Editing a nanobody against a bacterial Mor-domain protein

The target is a bacterial Mor transcription activator domain-containing protein, possibly represented here by a single domain, and the binder is a 113-residue nanobody. All structures and binding changes described are computational predictions, not observations.

Target sequence: MSDGPPIPAHLQPYVDAMGRQLAVRFFLRFGGAPLYIPENPSSKSALAELIGERAVRRLFEIFDAREARPARIPVDKKWLARQMRHDGEAVLEIARTLHVSDVMVRRYLADKTRDRAQLALNL

Starting design: QVQLQESGGGLVQPGGSLRLSCAASGTFSSYSDQGWYRQAPGKERELVASIDPFGETTYAESVEGRFTISRDNVKNTLYLQMNSLKPEDTAMYYCRDSGRNSWGQGTQVTVSS

In silico complex, binder last:
């Protein structure tokens, strides 16, 4: 069984820097707006308090090496819902966290095309 | 569905200590809090202590300084160390993982002389 749903390319640097579970929390906290990612983070910054100074430096290094940085922290509610559900989060709690209806959460979870393709590749 | 099972309750004298355990059948939520709640006869269930995904803890004012919540994510077990117990701590104690929408069946704590 995989560690979760496939990671879209635009989310991959974040997951590489901090792992899937911290990345979910990072996107929930900072998604949708520009965020300054310093080379030398303050331990008291909101970013470092959430993901740790080590993850901040890793994220900086990844974007510096790629010379490509997104204008805004991504918000991919479908991937968020699917990762949270994979990790056992209750549907109603996912809905409350993402500020969408439970119907919308179930729609996000119902898209099994990528999961089935991943299972087929592993067979 | 993660199942939760409390243990460690019992009868204890005022000033005594107990350690409650809550064994989970799977992993605790990485996104939501786990906590201990209690309900005395005729009263509403109340939060006693909670611990967030990063280990930050919160306590009811009535137990702060006397109770300590902790979590072992390898053993999937939540603990409540209860010191300096008082008769007003007498209640059924419940374990909860809000991200799993799970409650335990409870363990009775009785503090009497």
């Amino acid at each position: 069984m995989s560690d979760g749903p496939p990671i879209p390319a635009h989310l991959q640097p974040y997951v590489d820097a901090m792992g899937r579970q911290l990345a979910v929390r990072f996107f929930l906290r900072f998604g949708g707006a520009p965020l300054y990612i310093p080379e030398n983070p303050s331990s008291k910054s909101a970013l470092a308090e959430l993901i740790g100074e080590r993850a901040v430096r890793r994220l900086f290094e990844i974007f510096d090496a790629r010379e490509a940085r997104p204008a805004r922290i991504p918000v991919d509610k479908k991937w968020l819902a699917r990762q949270m559900r994979h990790d056992g989060e209750a549907v109603l709690e996912i809905a409350r966290t993402l500020h969408v209806s439970d119907v919308m959460v179930r729609r996000y979870l119902a898209d099994k095309t990528r999961d089935r393709a991943q299972l087929a590749l592993n067979l | 569905q993660v199942q939760l099972q409390e243990s460690g309750g019992g009868l204890v004298q005022p000033g005594g200590s107990l350690r409650l355990s809550c064994a989970a059948s799977g992993t605790f939520s990485s996104y939501s809090d786990q906590g201990w709640y209690r309900q005395a006869p005729g009263k509403e269930r109340e939060l006693v202590a909670s611990i967030d995904p990063f280990g930050e803890t919160t306590y009811a004012e009535s137990v702060e300084g006397r109770f300590t919540i902790s979590r072992d994510n390898v053993k999937n077990t939540l603990y409540l160390q209860m010191n300096s117990l008082k008769p007003e701590d007498t209640a059924m104690y419940y374990c909860r993982d809000s991200g799993r929408n799970s409650w335990g069946q409870g363990t009775q704590v009785t503090v009497s002389s």

Numbering is sequential along each chain and follows no antibody scheme. The starting nanobody sits against a largely helical surface that includes the target's G88–A90 loop. In CDR1, S29 and S32 hydrogen-bond to target E89, while Y31 packs against target V24, R25, M84, D87 and E89 and hydrogen-bonds to D87. In CDR2, F54 rests on target R25 and L50. In CDR3, G99 makes a backbone-to-backbone hydrogen bond with target A90. Its neighbour R100 lies against target G88, hydrogen-bonds to the backbone of D87 and G88, and forms a salt bridge with E89.

1. Introduced into the starting design, S32V is a large setback for predicted binding. The serine hydroxyl hydrogen-bonds to target E89, which valine's branched hydrocarbon side chain cannot do. The variant has no reliable pose, so the lost bond and the added bulk are only possible causes.

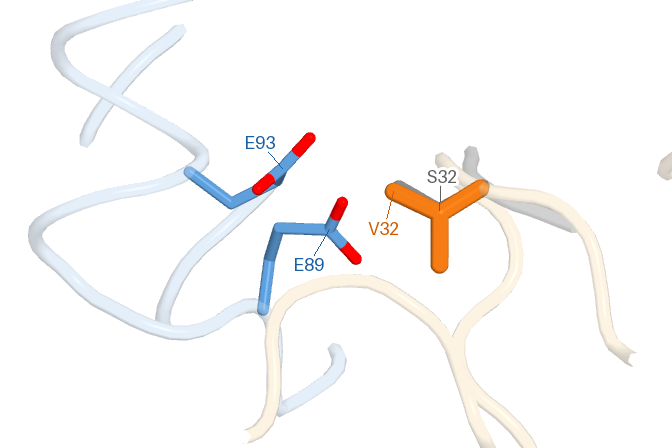
S32V laid onto the earlier design's pose near target E89 and E93, with the old side chain in gray, the new one in orange and target residues in blue. Only one of the repeated predictions is pictured each time, with dashes for its possible hydrogen bonds; a bond that most other predictions lack is treated as absent in the text.

2. The S29I variant is predicted to engage the target less strongly than the starting design does. Isoleucine removes another hydroxyl that bonds to target E89 and offers the carboxylate no polar partner. That may explain the loss, although the model cannot place this variant with confidence.

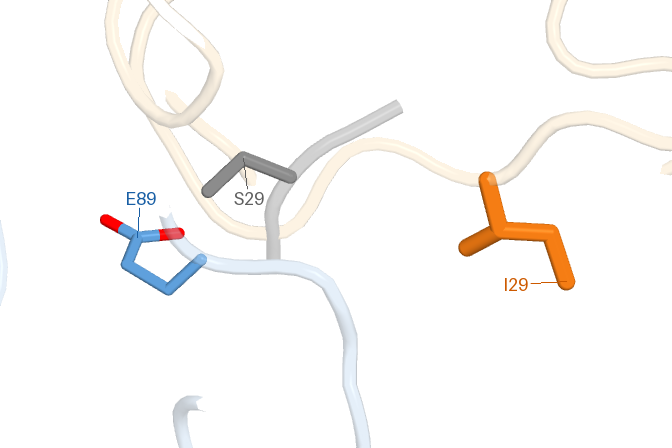
S29I laid onto the earlier design's pose, with target E89.

3. For S29T, the computed call is much worse. Threonine keeps a hydroxyl and could in principle bond to target E89 as serine does, yet no dependable pose emerges. A hydroxyl alone therefore seems insufficient, and the side chain's size or shape may also matter.

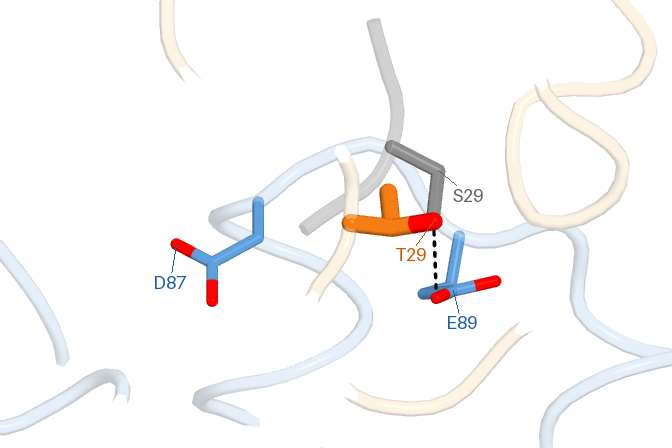
S29T with target D87 and E89.

4. Introducing S29K+F54Q is expected to lower binding sharply. Lysine could complement target E89, but it is much longer than the serine bonded there, and glutamine removes the ring that lies on target R25 and L50. The pose is uncertain, and the cost cannot be divided between the edits.

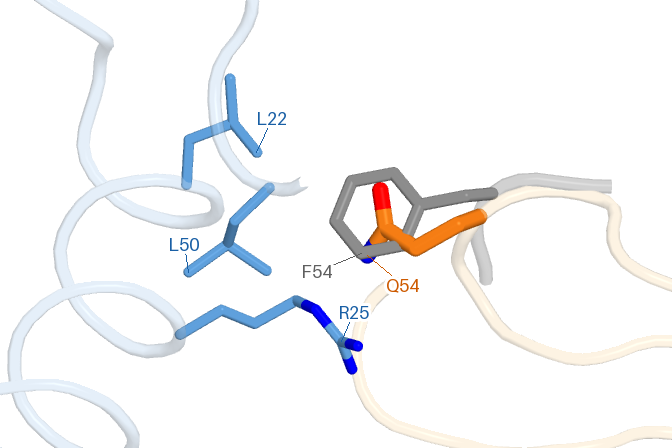
F54Q laid onto the earlier design's pose, with target L22, R25 and L50.

5. In the starting design, S98R is an improvement for predicted binding. Serine only grazes target E93, whereas arginine packs against it and forms a salt bridge. Its reach and positive charge appear to bring this acidic residue into the interface. The variant becomes the best design so far.

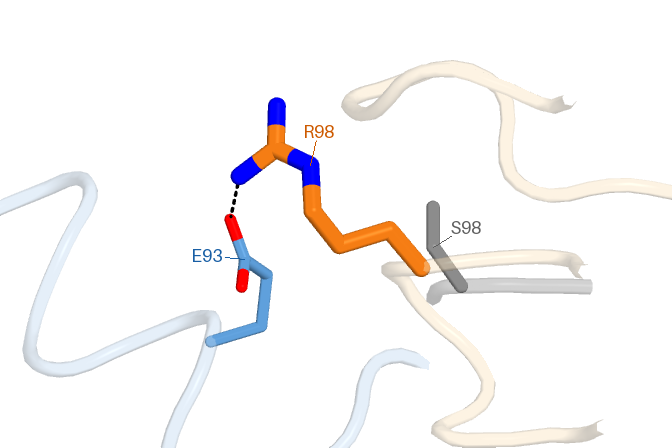
S98R with target E93.

6. The S29N variant is modelled to engage the target far less strongly than the best design so far. Asparagine can donate hydrogen bonds, but its amide is larger than the hydroxyl that meets target E89. Although no trustworthy pose is available, the result again suggests that polarity alone cannot stand in for serine.

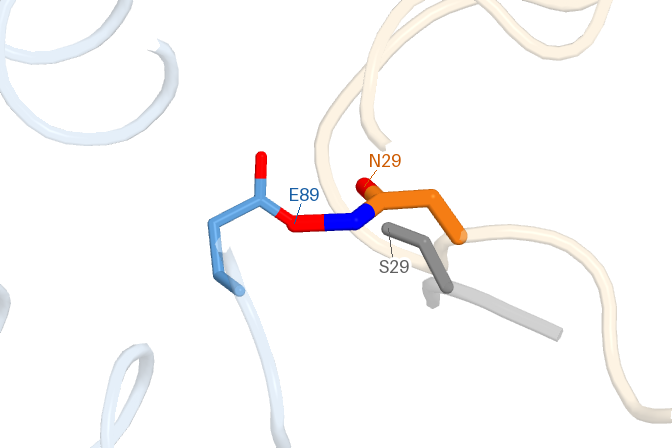
S29N with target E89.

7. S30R+S32D receives a much worse computed call. Binder S30 lightly touches target R25, so arginine there could bring positive charges together. Aspartate at 32 likewise puts a negative charge where serine bonds to target E89. Either repulsion is plausible, but the binder's placement is too uncertain to confirm them.

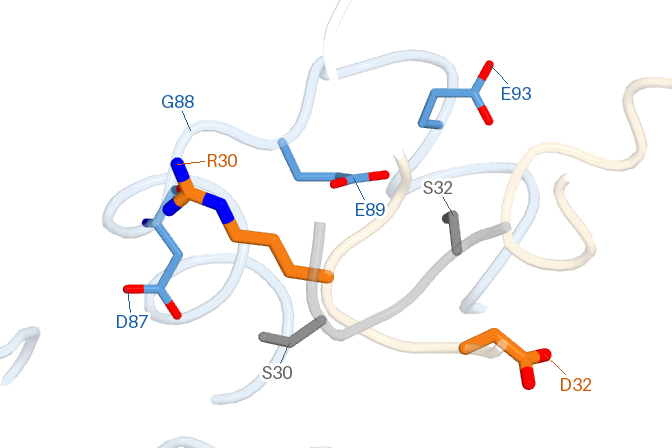
S30R+S32D with target D87, G88, E89 and E93.

8. Introducing S30R+G99T is predicted to reduce binding greatly. The arginine again falls near target R25, while threonine adds a branched side chain to the glycine whose backbone bonds to target A90. That close approach may leave little room, but there is no reliable pose, and neither edit is tested alone.

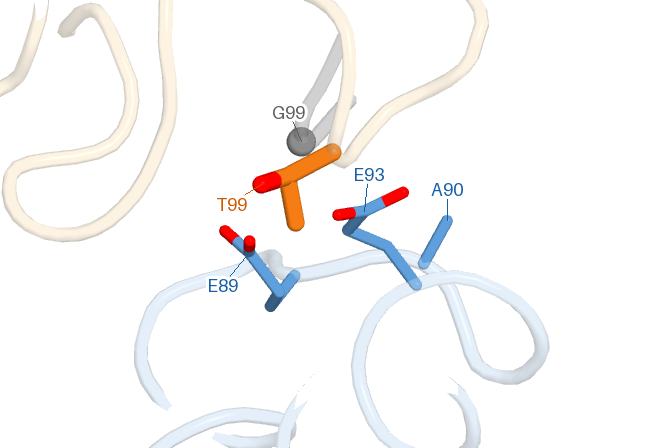
G99T laid onto the earlier design's pose, with target E89, A90 and E93.

9. Added to the design carrying S98R, P53M improves predicted binding. Proline contributes a backbone hydrogen bond to target R25, whereas methionine packs against both R25 and L28, a setting that seems to suit a flexible nonpolar chain. Elsewhere, binder Y31 gains packing on target Q21, binder F54 reaches target R29, and binder E56 forms a salt bridge with that arginine. Binder R100 loses its salt bridge to target E89. S98R+P53M is now the best design so far.

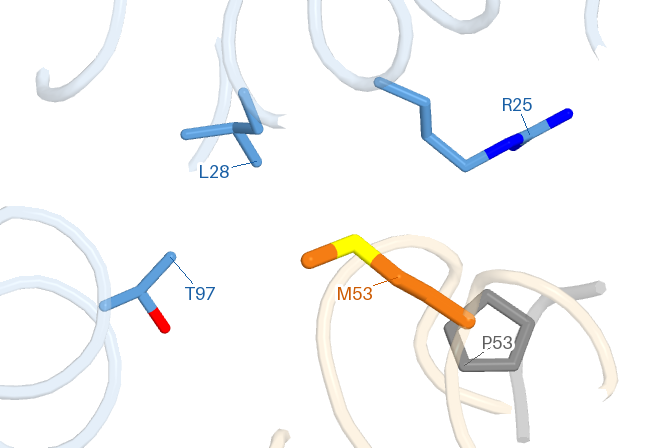
P53M with target R25, L28 and T97.

10. The Y31Q variant is expected to engage the target far more weakly than the best design so far. Tyrosine spans target Q21, V24, R25, M84, D87 and E89 and hydrogen-bonds to D87. Glutamine retains hydrogen-bonding ability but lacks the broad ring, which may be why no convincing pose is found.

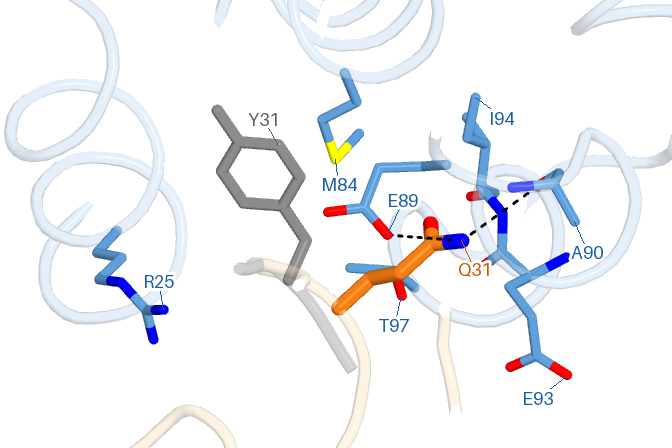
Y31Q with target R25, M84, E89, A90, E93, I94 and T97.

11. For S32P, the computed call is much worse. By now binder S32 only brushes target E89, so lost contact explains little, and the variant's pose is unresolved. Proline restricts the backbone and removes its amide hydrogen, which could disturb CDR1 immediately beside Y31.

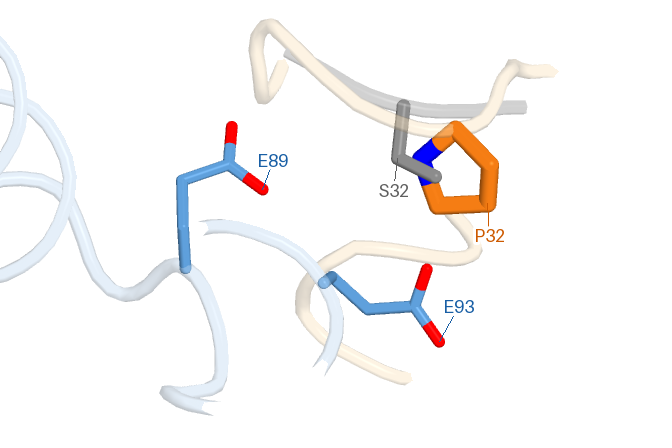
S32P with target E89 and E93.

12. Introducing S32D+F54I lowers predicted binding. Where serine skims target E89, aspartate sits close to the like charge of target E93. Isoleucine keeps phenylalanine's contact with target L50 but not those with R25 and R29. Binder M53 and R98 lose their packing on target L28 and E93 respectively, and the bridge from binder E56 to target R29 disappears, although binder R100 regains its bridge to target E89. Repulsion and reduced packing may both contribute.

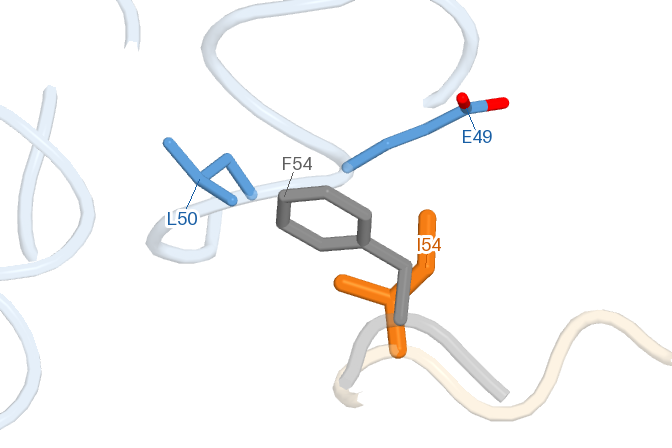
F54I with target E49 and L50, the old binder laid onto the new pose.

13. Introduced into the S98R+P53M design, S30L+N101D is an improvement for predicted binding. Serine at 30 makes only glancing contact with target Q21 and R25, whereas leucine packs on Q21. Binder residue 101 barely reaches target A90 before or after. Meanwhile, binder Y31 and F54 give up packing on target Q21 and R25 respectively. Leucine supplies the more visible new contact, but the gain belongs to the pair, and both edits join the best design so far.

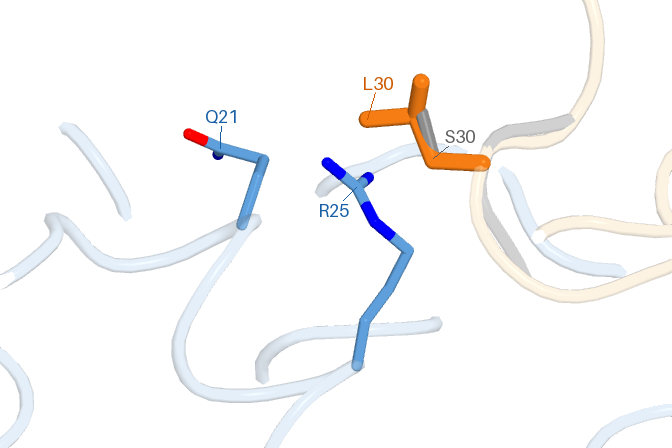
S30L with target Q21 and R25.

14. The Y31N+S32G variant is predicted to engage the target much less strongly than the best design so far. The pose shifts, and asparagine trades tyrosine's extensive packing for hydrogen bonds to target T97 and the backbone of E93. Binder S32, which now bonds to target E93, becomes a glycine with no stable contact. Binder L30 moves from target Q21 to V24 and R25, and binder T27 bonds to the target's D87 backbone, but binder S29 loses its bond to E89 and R98 its packing on E93. The new contacts apparently cannot replace the old arrangement.

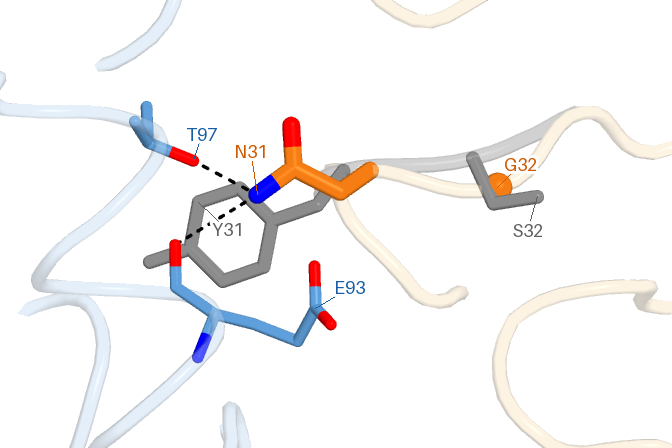
Y31N+S32G with target E93 and T97, the old binder laid onto the new pose.

15. S29R+F54W draws a much worse computed call. Locally, both residues gain contacts. The new arginine replaces serine's hydrogen bond with salt bridges to target E89 and E93, while tryptophan keeps target R29 and L50, adds packing on R25 and L28, and bonds to the R25 backbone. However, the pose shifts and CDR3 suffers: R98 loses its packing on target E93, G99 its bond to A90, and R100 its bond to the D87 backbone. Larger side chains may thus gain locally while displacing more valuable contacts.

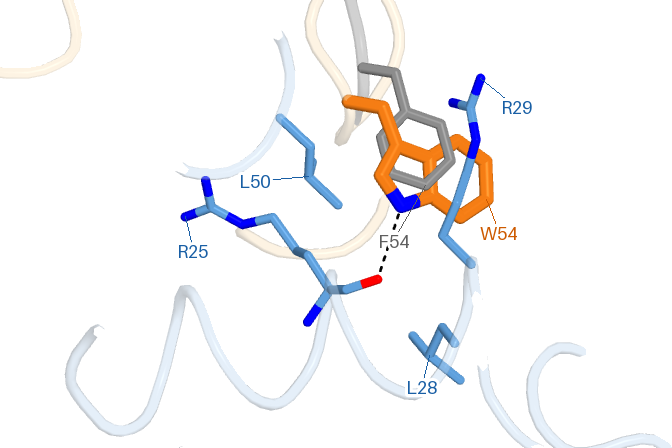
F54W with target R25, L28, R29 and L50.

16. Introducing Y31L is expected to weaken binding severely. Leucine is hydrophobic enough to suit target V24 and M84, but has neither tyrosine's flat ring nor a hydroxyl for target D87. The pose is undetermined, yet together with the glutamine result this suggests that the site favors tyrosine's combination of shape and polarity.

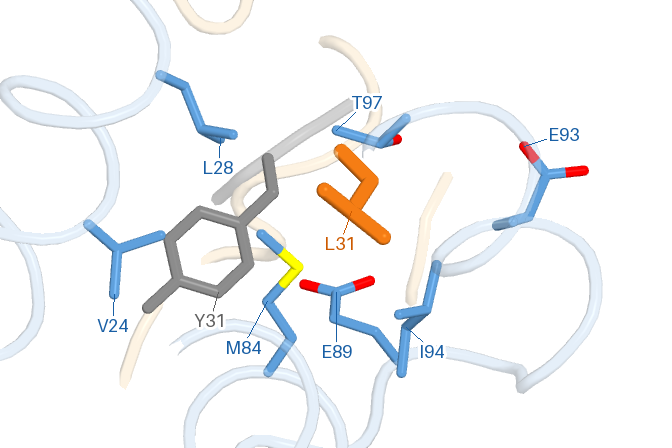
Y31L with target V24, L28, M84, E89, E93, I94 and T97.

17. In the best design so far, L30S+S32G is a setback for predicted binding. Restoring serine at 30 reduces leucine's packing on target Q21 to light contact with Q21 and R25. Glycine exchanges the S32 hydrogen bond to target E93 for a backbone bond to E89. Binder Y31 and F54 recover their packing on target Q21 and R25, apparently without compensating. The result is consistent with a useful L30, but does not isolate it.

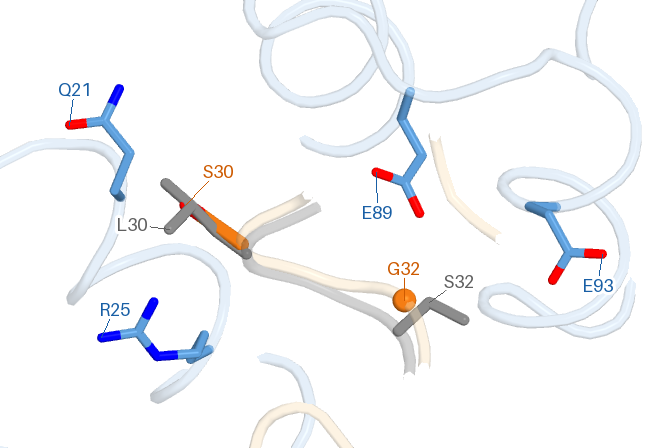
L30S+S32G with target Q21, R25, E89 and E93.

18. The G99N variant is modelled to engage the target far less strongly than the best design so far. Asparagine hydrogen-bonds to target E89 and packs on E89 and E93, in place of glycine's backbone bond to A90. Binder F54 regains target R25, but the flanking R98 and R100 lose their packing on target E93 and G88. A side chain here probably disrupts the close fit of CDR3, as the variant containing G99T may also indicate.

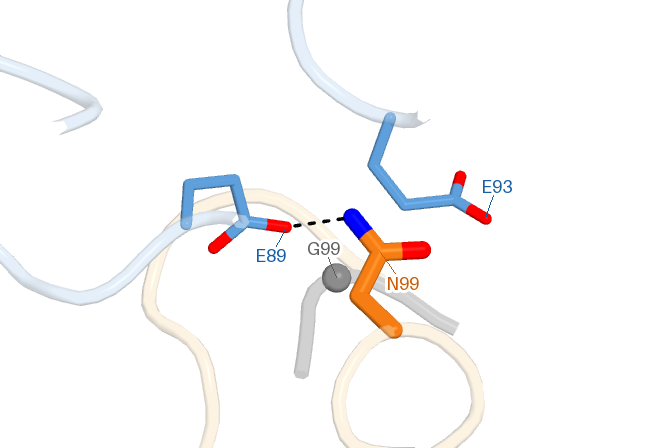
G99N with target E89 and E93.

The best design overall carries S30L+P53M+S98R+N101D. Its predicted binding is far better than that of the starting design, and its interface is modelled with confidence.

Final design: QVQLQESGGGLVQPGGSLRLSCAASGTFSLYSDQGWYRQAPGKERELVASIDMFGETTYAESVEGRFTISRDNVKNTLYLQMNSLKPEDTAMYYCRDRGRDSWGQGTQVTVSS

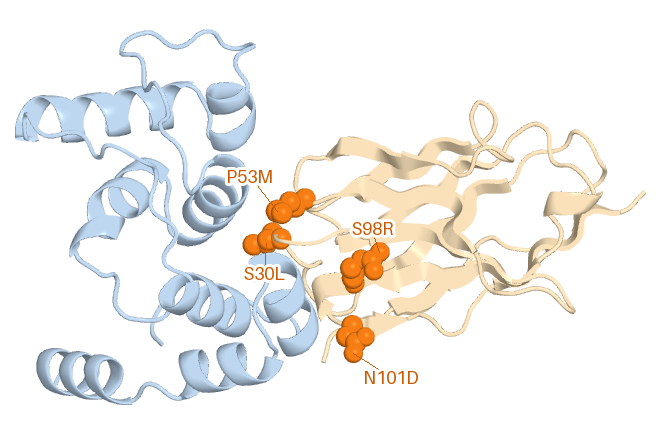
The whole final complex, with the target in pale blue, the binder in pale orange and the side chains that differ from the start as orange spheres.

Against this target, the predictions favor a binder that fits closely around the acidic stretch from D87 to E93. In CDR1, this means tyrosine at 31, packing across target V24, R25 and M84 and bonding to D87, with small serines at 29 and 32 bonding to target E89 and E93. In CDR3, it means glycine at 99 for the backbone bond to target A90, flanked by R98 against target E93 and R100 holding the D87–G88 backbone and bridging to E89.

On the neighbouring helical surface, the predictions favor nonpolar packing: M53 on target R25 and L28, F54 on target R29 and L50, and L30 on target Q21. Support for L30 is shared with D101, and F54 is only ever replaced alongside another edit.

The predictions disfavor replacing Y31, enlarging S29 or S32, and adding a side chain at 99. Variants that risk like-charge contacts, with aspartate at 32 or arginine at 30, also fare poorly, although always as paired edits. Extra contacts appear most useful where the starting design has little packing, and only if CDR1 and CDR3 keep their hold on the target.